# Shaping a nanobody against a DUF2958 protein

The target is a bacterial protein containing a DUF2958 domain, and the sequence used may be just one domain of it. The binding site spans strands, adjoining loops and a helical stretch, mixing hydrophobic and charged side chains.

Target sequence: MQLITEEVLKILLANGLKSACDPDHDPYPVIKLFTPDANATWLISEAHPGEPDILFGLCDLGLGFPELGSVRLSEIEAIRGAIGLPVERDIHFKAERPISEYARLALVTRSITV

Starting nanobody: QVQLQESGGGLVQAGGSLRLSCAASGTISRIYLAGWYRQAPGKEREFVATIFLELMTQYADSVKGRFTISRDNAKNTVYLQMNSLKPEDTAVYYCAVSLNNILNPDGEFDYWGQGTQVTVSS

Residues are numbered sequentially along each chain, not by an antibody scheme. Every structure and binding outcome here is computed, and nothing has been measured.

The starting nanobody engages mainly through CDR2 and CDR3. Each design mutates the baseline, meaning the best nanobody so far.

## Design 1

Q: What does Met56Phe do in CDR2?

A: It is predicted to improve binding and becomes the baseline. Like methionine, the ring contacts target Cys59, Leu61 and Val71, but it trades Trp42 for Glu67 and Gly69. The pose shifts, and binder Gln58 gains a hydrogen bond to target Glu67. A rigid aromatic probably suits this largely hydrophobic patch.

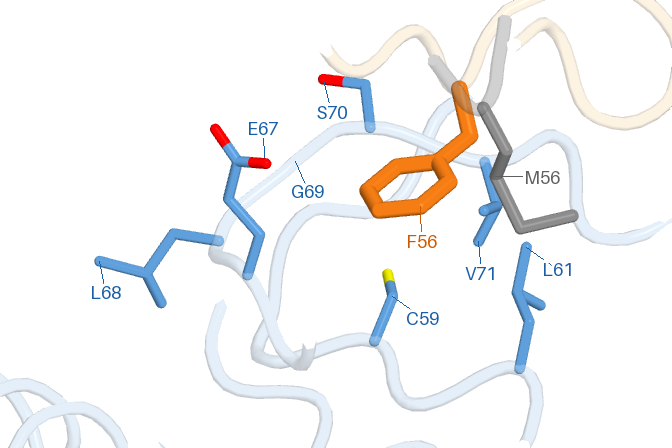
Met56Phe near target Cys59, Leu61 and Val71, with the old side chain gray, the new one orange and target residues blue. The close-ups each come from a single predicted structure, whose polar contacts are dashed; the text follows the consensus of the predictions, so the two can differ.

## Design 2

Q: How does Phe52Gly/Ile102Leu/Leu103Val fare?

A: The combination is predicted to impair binding severely, leaving no reliable pose. In the baseline, CDR2's Phe52 touches target Trp42, Leu61 and Ile79, while CDR3's Ile102 and Leu103 meet target Ile79 and Leu63, respectively. Lost hydrophobic contact is a plausible cause, though no single mutation can be blamed.

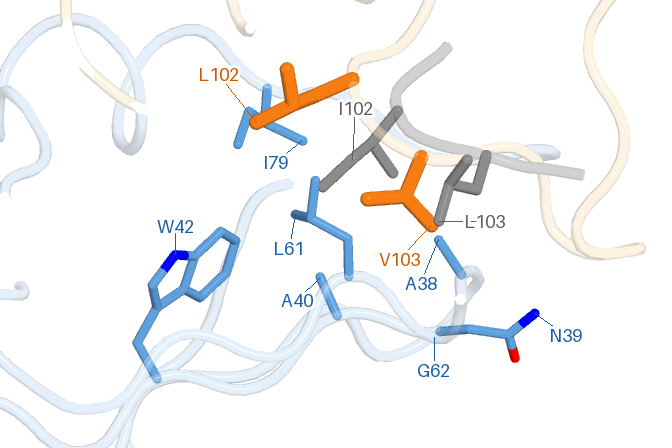
Ile102Leu and Leu103Val near target Ala40, Leu61 and Ile79.

## Design 3

Q: What happens with Phe52Glu?

A: Predicted binding is greatly impaired, and the nanobody has no dependable placement. Glutamate replaces a ring nestled among target Trp42, Leu61 and Ile79, where burying a charge is likely costly.

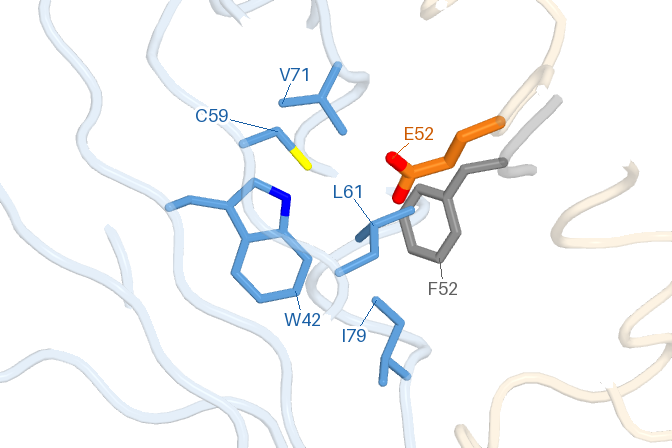
Phe52Glu beside target Trp42, Leu61 and Ile79.

## Design 4

Q: And Phe52Leu?

A: This is predicted to impair binding. Leucine keeps target Leu61 and Ile79 but loses Trp42, and binder Gln58 loses its hydrogen bond to target Glu67. Being hydrophobic seems insufficient here; the ring's size and shape probably matter too.

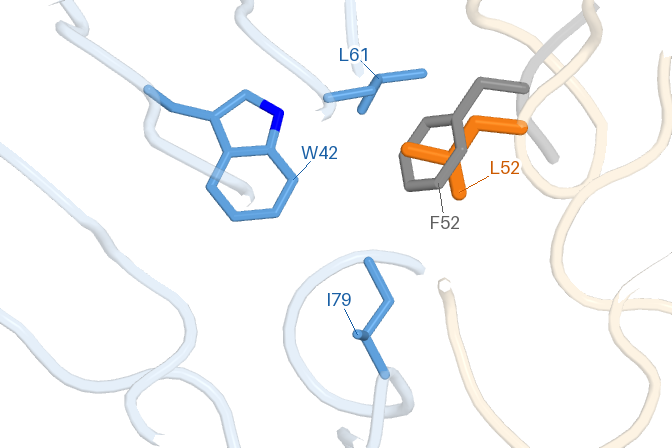
Phe52Leu with target Trp42, Leu61 and Ile79.

## Design 5

Q: What follows from Glu54Arg in CDR2?

A: The swap is predicted to impair binding sharply, with no trustworthy pose. Binder Glu54 lies against the like-charged target Glu75, so a positive charge might seem attractive. However, target Arg72 is also nearby and may repel an arginine.

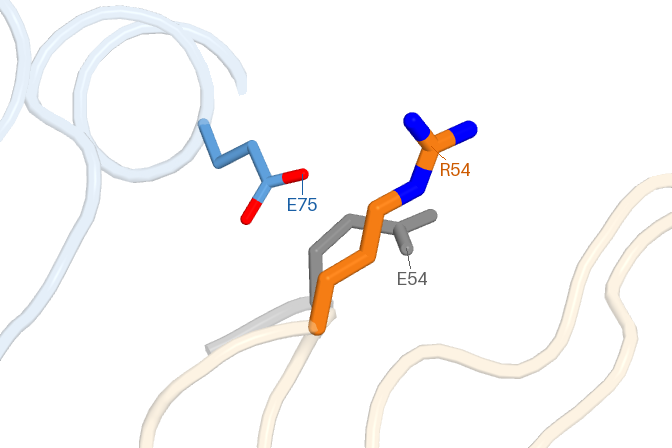
Glu54Arg next to target Glu75.

## Design 6

Q: What is the effect of Leu53Gly in CDR2?

A: It is predicted to improve binding greatly and joins Phe56 in the baseline. Leucine presses against target Glu75, whereas glycine only grazes it. Binder Glu54 gains a salt bridge to target Arg72, and framework Phe47 regains contact with target Phe65. Removing the side chain may relieve crowding and let the loop settle.

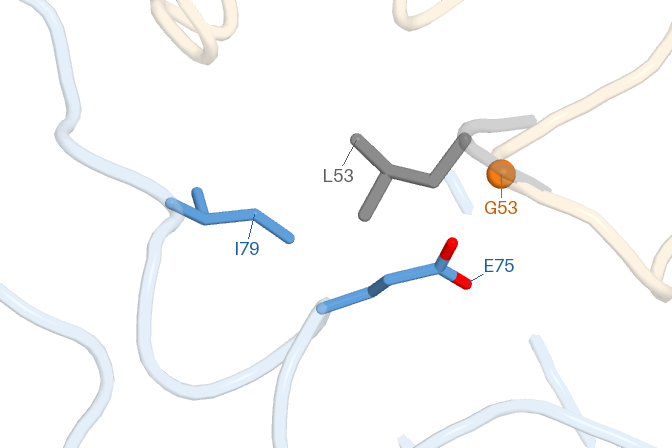
Leu53Gly near target Glu75 and Ile79.

## Design 7

Q: How does Leu55Gly in CDR2 turn out?

A: Binding is predicted to be much impaired. Leucine rests against target Ile54 and Ser70, while glycine keeps only a faint contact with Ser70. This probably leaves a hydrophobic spot on the strands uncovered.

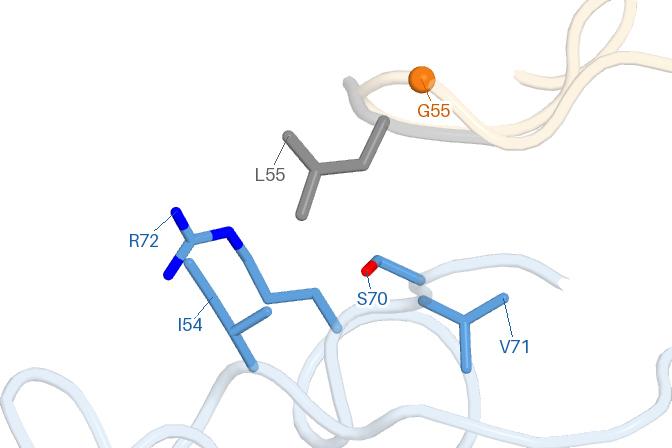
Leu55Gly beside target Ile54, Ser70, Val71 and Arg72.

## Design 8

Q: What does Glu54Pro/Asn101Tyr/Pro105Val do across CDR2 and CDR3?

A: The set is predicted to impair binding heavily. Proline gives up Glu54's salt bridge to target Arg72 and its backbone hydrogen bond to Glu75. Tyr101 touches target Arg80, but the backbone hydrogen bonds from binder positions 101 and 103 to that residue disappear. Val105 trades contact with target Ala82 for a backbone hydrogen bond to Asn39. The polar losses may dominate, though the mutations cannot be separated.

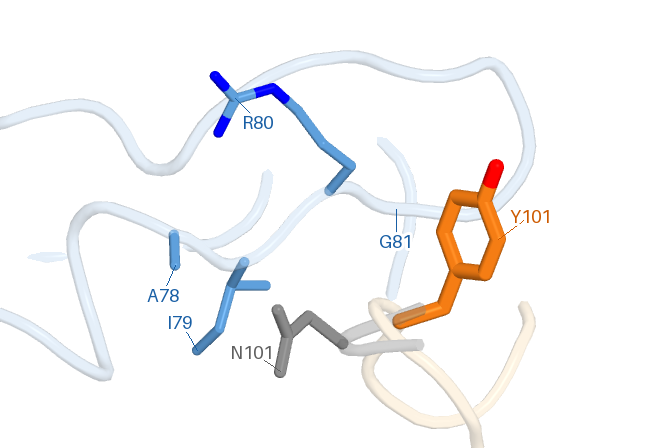
Asn101Tyr near target Ala78, Ile79 and Arg80.

## Design 9

Q: What comes of Leu103Trp in CDR3?

A: Predicted binding is essentially unchanged, so the baseline stays. Tryptophan keeps leucine's contacts with target Ala38, Ile79 and Arg80, adds Ala40 and Leu61, and hydrogen-bonds to the Leu61 backbone. Meanwhile, framework Lys64 loses its salt bridge to target Glu67, which may offset the gains.

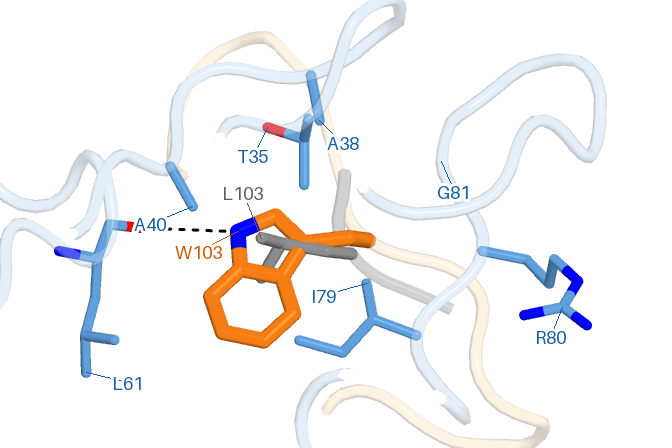
Leu103Trp among target Ala38, Ala40, Leu61 and Ile79.

## Design 10

Q: Where does Thr50Asn/Gly53Asp/Gly107Leu lead?

A: It is predicted to impair binding substantially. In CDR2, Asn50 only skims target Leu63, as threonine does, while Asp53 brings a negative charge against target Glu75. Binder Glu54 also loses its backbone hydrogen bond there. In CDR3, Leu107 makes firmer contact than glycine with target Gly62 and Leu63. Repulsion at position 53 is a likely contributor, but it is not tested alone.

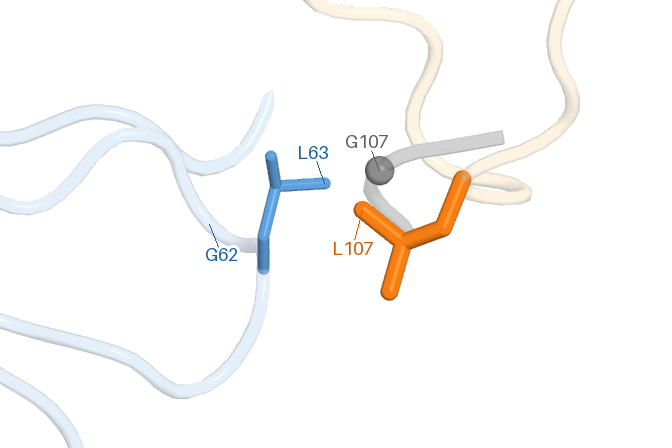
Gly107Leu beside target Gly62 and Leu63.

## Design 11

Q: What about Leu55Trp?

A: This mutation is predicted to impair binding strongly. Tryptophan touches the same target residues as leucine, Ile54 and Ser70, so the contacts do not explain the drop. Taken with the glycine result, it suggests a preference for a medium-sized side chain.

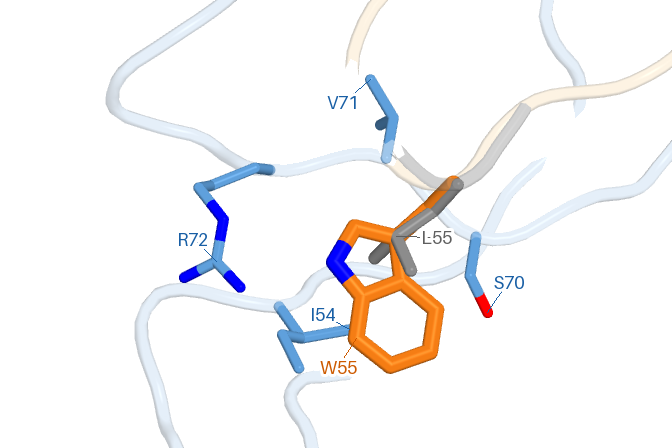
Leu55Trp near target Ile54, Ser70, Val71 and Arg72.

## Design 12

Q: How does Tyr32Leu/Thr50Ile/Pro105Phe compare?

A: The trio is predicted to improve binding, and all of it enters the baseline. In CDR1, Leu32 brushes target Glu75 and Ala78, where tyrosine has no stable contact. Ile50 sits more firmly than threonine against target Leu63, and Phe105 retains proline's contact with Ala82. Binder Ile102 and Leu103 pick up target Ile79 and Leu63, respectively, although the Lys64 salt bridge goes. Better hydrophobic coverage may explain the collective gain.

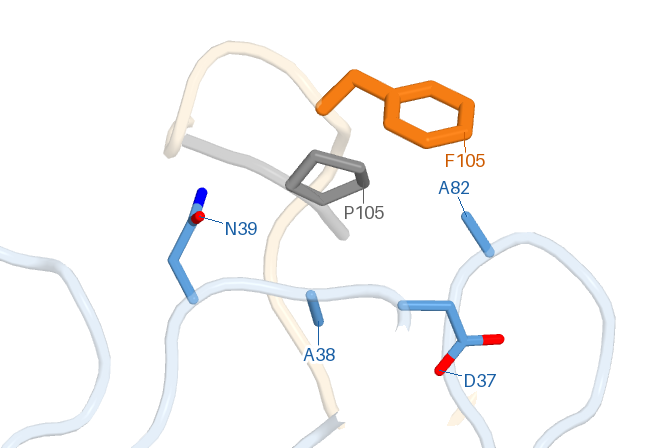
Pro105Phe near target Asp37, Ala38, Asn39 and Ala82.

## Design 13

Q: What does Leu32Tyr/Phe56Met/Phe105Pro, a return to the starting residues at these positions, do?

A: It is predicted to impair binding. Tyr32 only grazes target Ala78. Met56 trades target Gly69 for Trp42, Val71 and a backbone hydrogen bond with Ser70, while Pro105 adds one to Asn39. However, binder Gln58 loses its bond to target Glu67, and the contacts just gained by Ile102 and Leu103 vanish. This fits the earlier preference for Phe56 without isolating it.

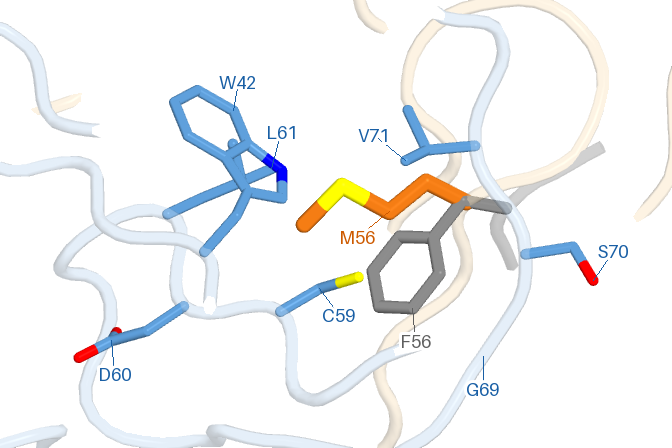
Phe56Met near target Trp42, Cys59, Leu61 and Ser70.

## Design 14

Q: What difference does Phe52Tyr make?

A: The added hydroxyl is predicted to impair binding severely. Phenylalanine now contacts target Leu61, Val71, Glu75 and Ile79. Tyrosine hydrogen-bonds to the Glu75 backbone but loses Leu61 and Val71, and binder Gln58 lets go of target Glu67. Satisfying the hydroxyl may draw the ring out of its hydrophobic seat.

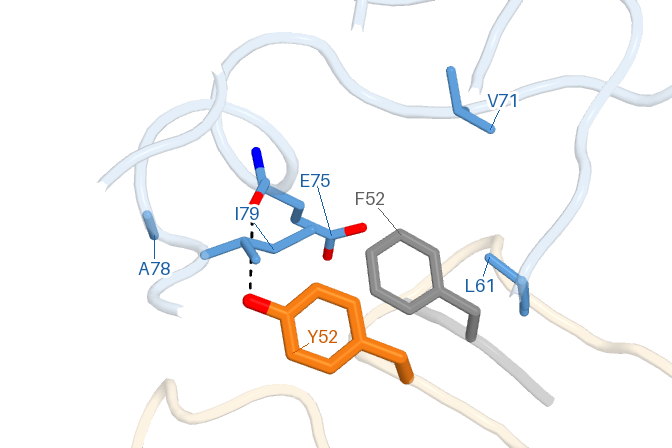
Phe52Tyr among target Leu61, Val71, Glu75 and Ile79.

## Design 15

Q: How does Phe56Leu/Gln58Val/Ile102Glu perform?

A: Together these are predicted to impair binding. Leu56 keeps target Cys59 but exchanges Leu61 and Gly69 for Glu67 and Val71. In CDR2, Val58 cannot make glutamine's hydrogen bonds to target Glu67 and the Phe65 backbone. Glu102 gains a backbone bond with target Arg80 but loses isoleucine's contacts with Ala40 and Ile79. Any of these losses could contribute.

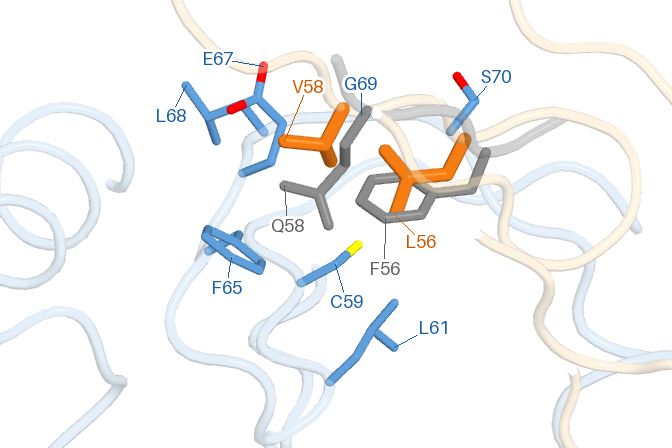
Phe56Leu and Gln58Val near target Cys59, Leu61, Phe65 and Glu67.

## Design 16

Q: What results from Leu103Phe?

A: Binding is predicted to be impaired. Leucine now lies against target Gly62 and Leu63, whereas phenylalanine contacts Leu61 instead. Size alone is an unlikely explanation, since tryptophan is tolerated on an earlier baseline. Losing the Leu63 contact may matter more.

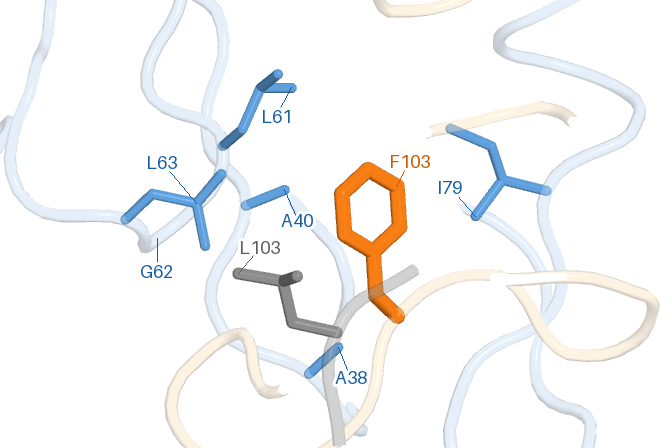
Leu103Phe near target Leu61, Gly62 and Leu63.

## Design 17

Q: What happens with Leu55Asn/Phe56Ile/Phe105Ala?

A: The combination is predicted to impair binding drastically, and no credible pose emerges. It replaces the side chains covering target Ile54 and Ser70 (Leu55), Cys59, Leu61 and Gly69 (Phe56), and Ala82 (Phe105). Smaller or more polar residues probably cover these spots poorly, though their individual effects are unknown.

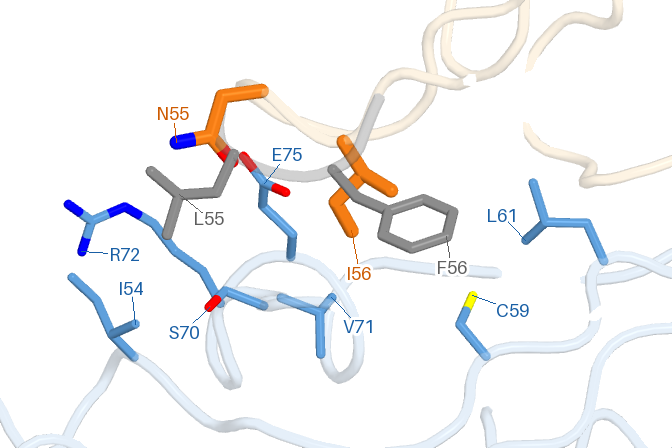
Phe56Ile and Leu55Asn near target Ile54, Cys59, Leu61 and Ser70.

## What this target wants

The best overall is design 12, carrying Tyr32Leu/Thr50Ile/Leu53Gly/Met56Phe/Pro105Phe. It is predicted to bind far better than the starting nanobody, with a confidently modelled interface.

Final nanobody: QVQLQESGGGLVQAGGSLRLSCAASGTISRILLAGWYRQAPGKEREFVAIIFGELFTQYADSVKGRFTISRDNAKNTVYLQMNSLKPEDTAVYYCAVSLNNILNFDGEFDYWGQGTQVTVSS

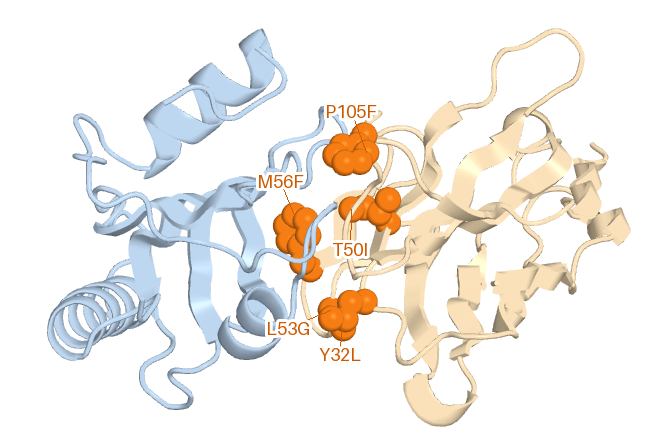
The final complex, with the target pale blue, the binder pale orange and side chains that differ from the start as orange spheres.

The predictions favor a hydrophobic CDR2 centre: phenylalanine at 52 against target Leu61, Val71 and Ile79, leucine at 55 against Ile54, and phenylalanine at 56 against Cys59 and Leu61. Glycine is preferred at 53, beside target Glu75.

Around that centre, binder Ile50 and Leu103 cover target Leu63, Ile102 meets Ala40 and Ile79, Phe105 meets Ala82, and Phe47 meets Phe65. Support for Leu32, Ile50 and Phe105 comes only from combined mutations. The modelled polar anchors pair binder Glu54 with target Arg72, Arg30 with Glu75, and Gln58 with Glu67 and the Phe65 backbone.

The predictions argue against charge, a hydroxyl or a smaller side chain at binder position 52, arginine at 54, glycine or tryptophan at 55, and phenylalanine at 103. Bulk at 53 is disfavored, and so, more tentatively, is negative charge there.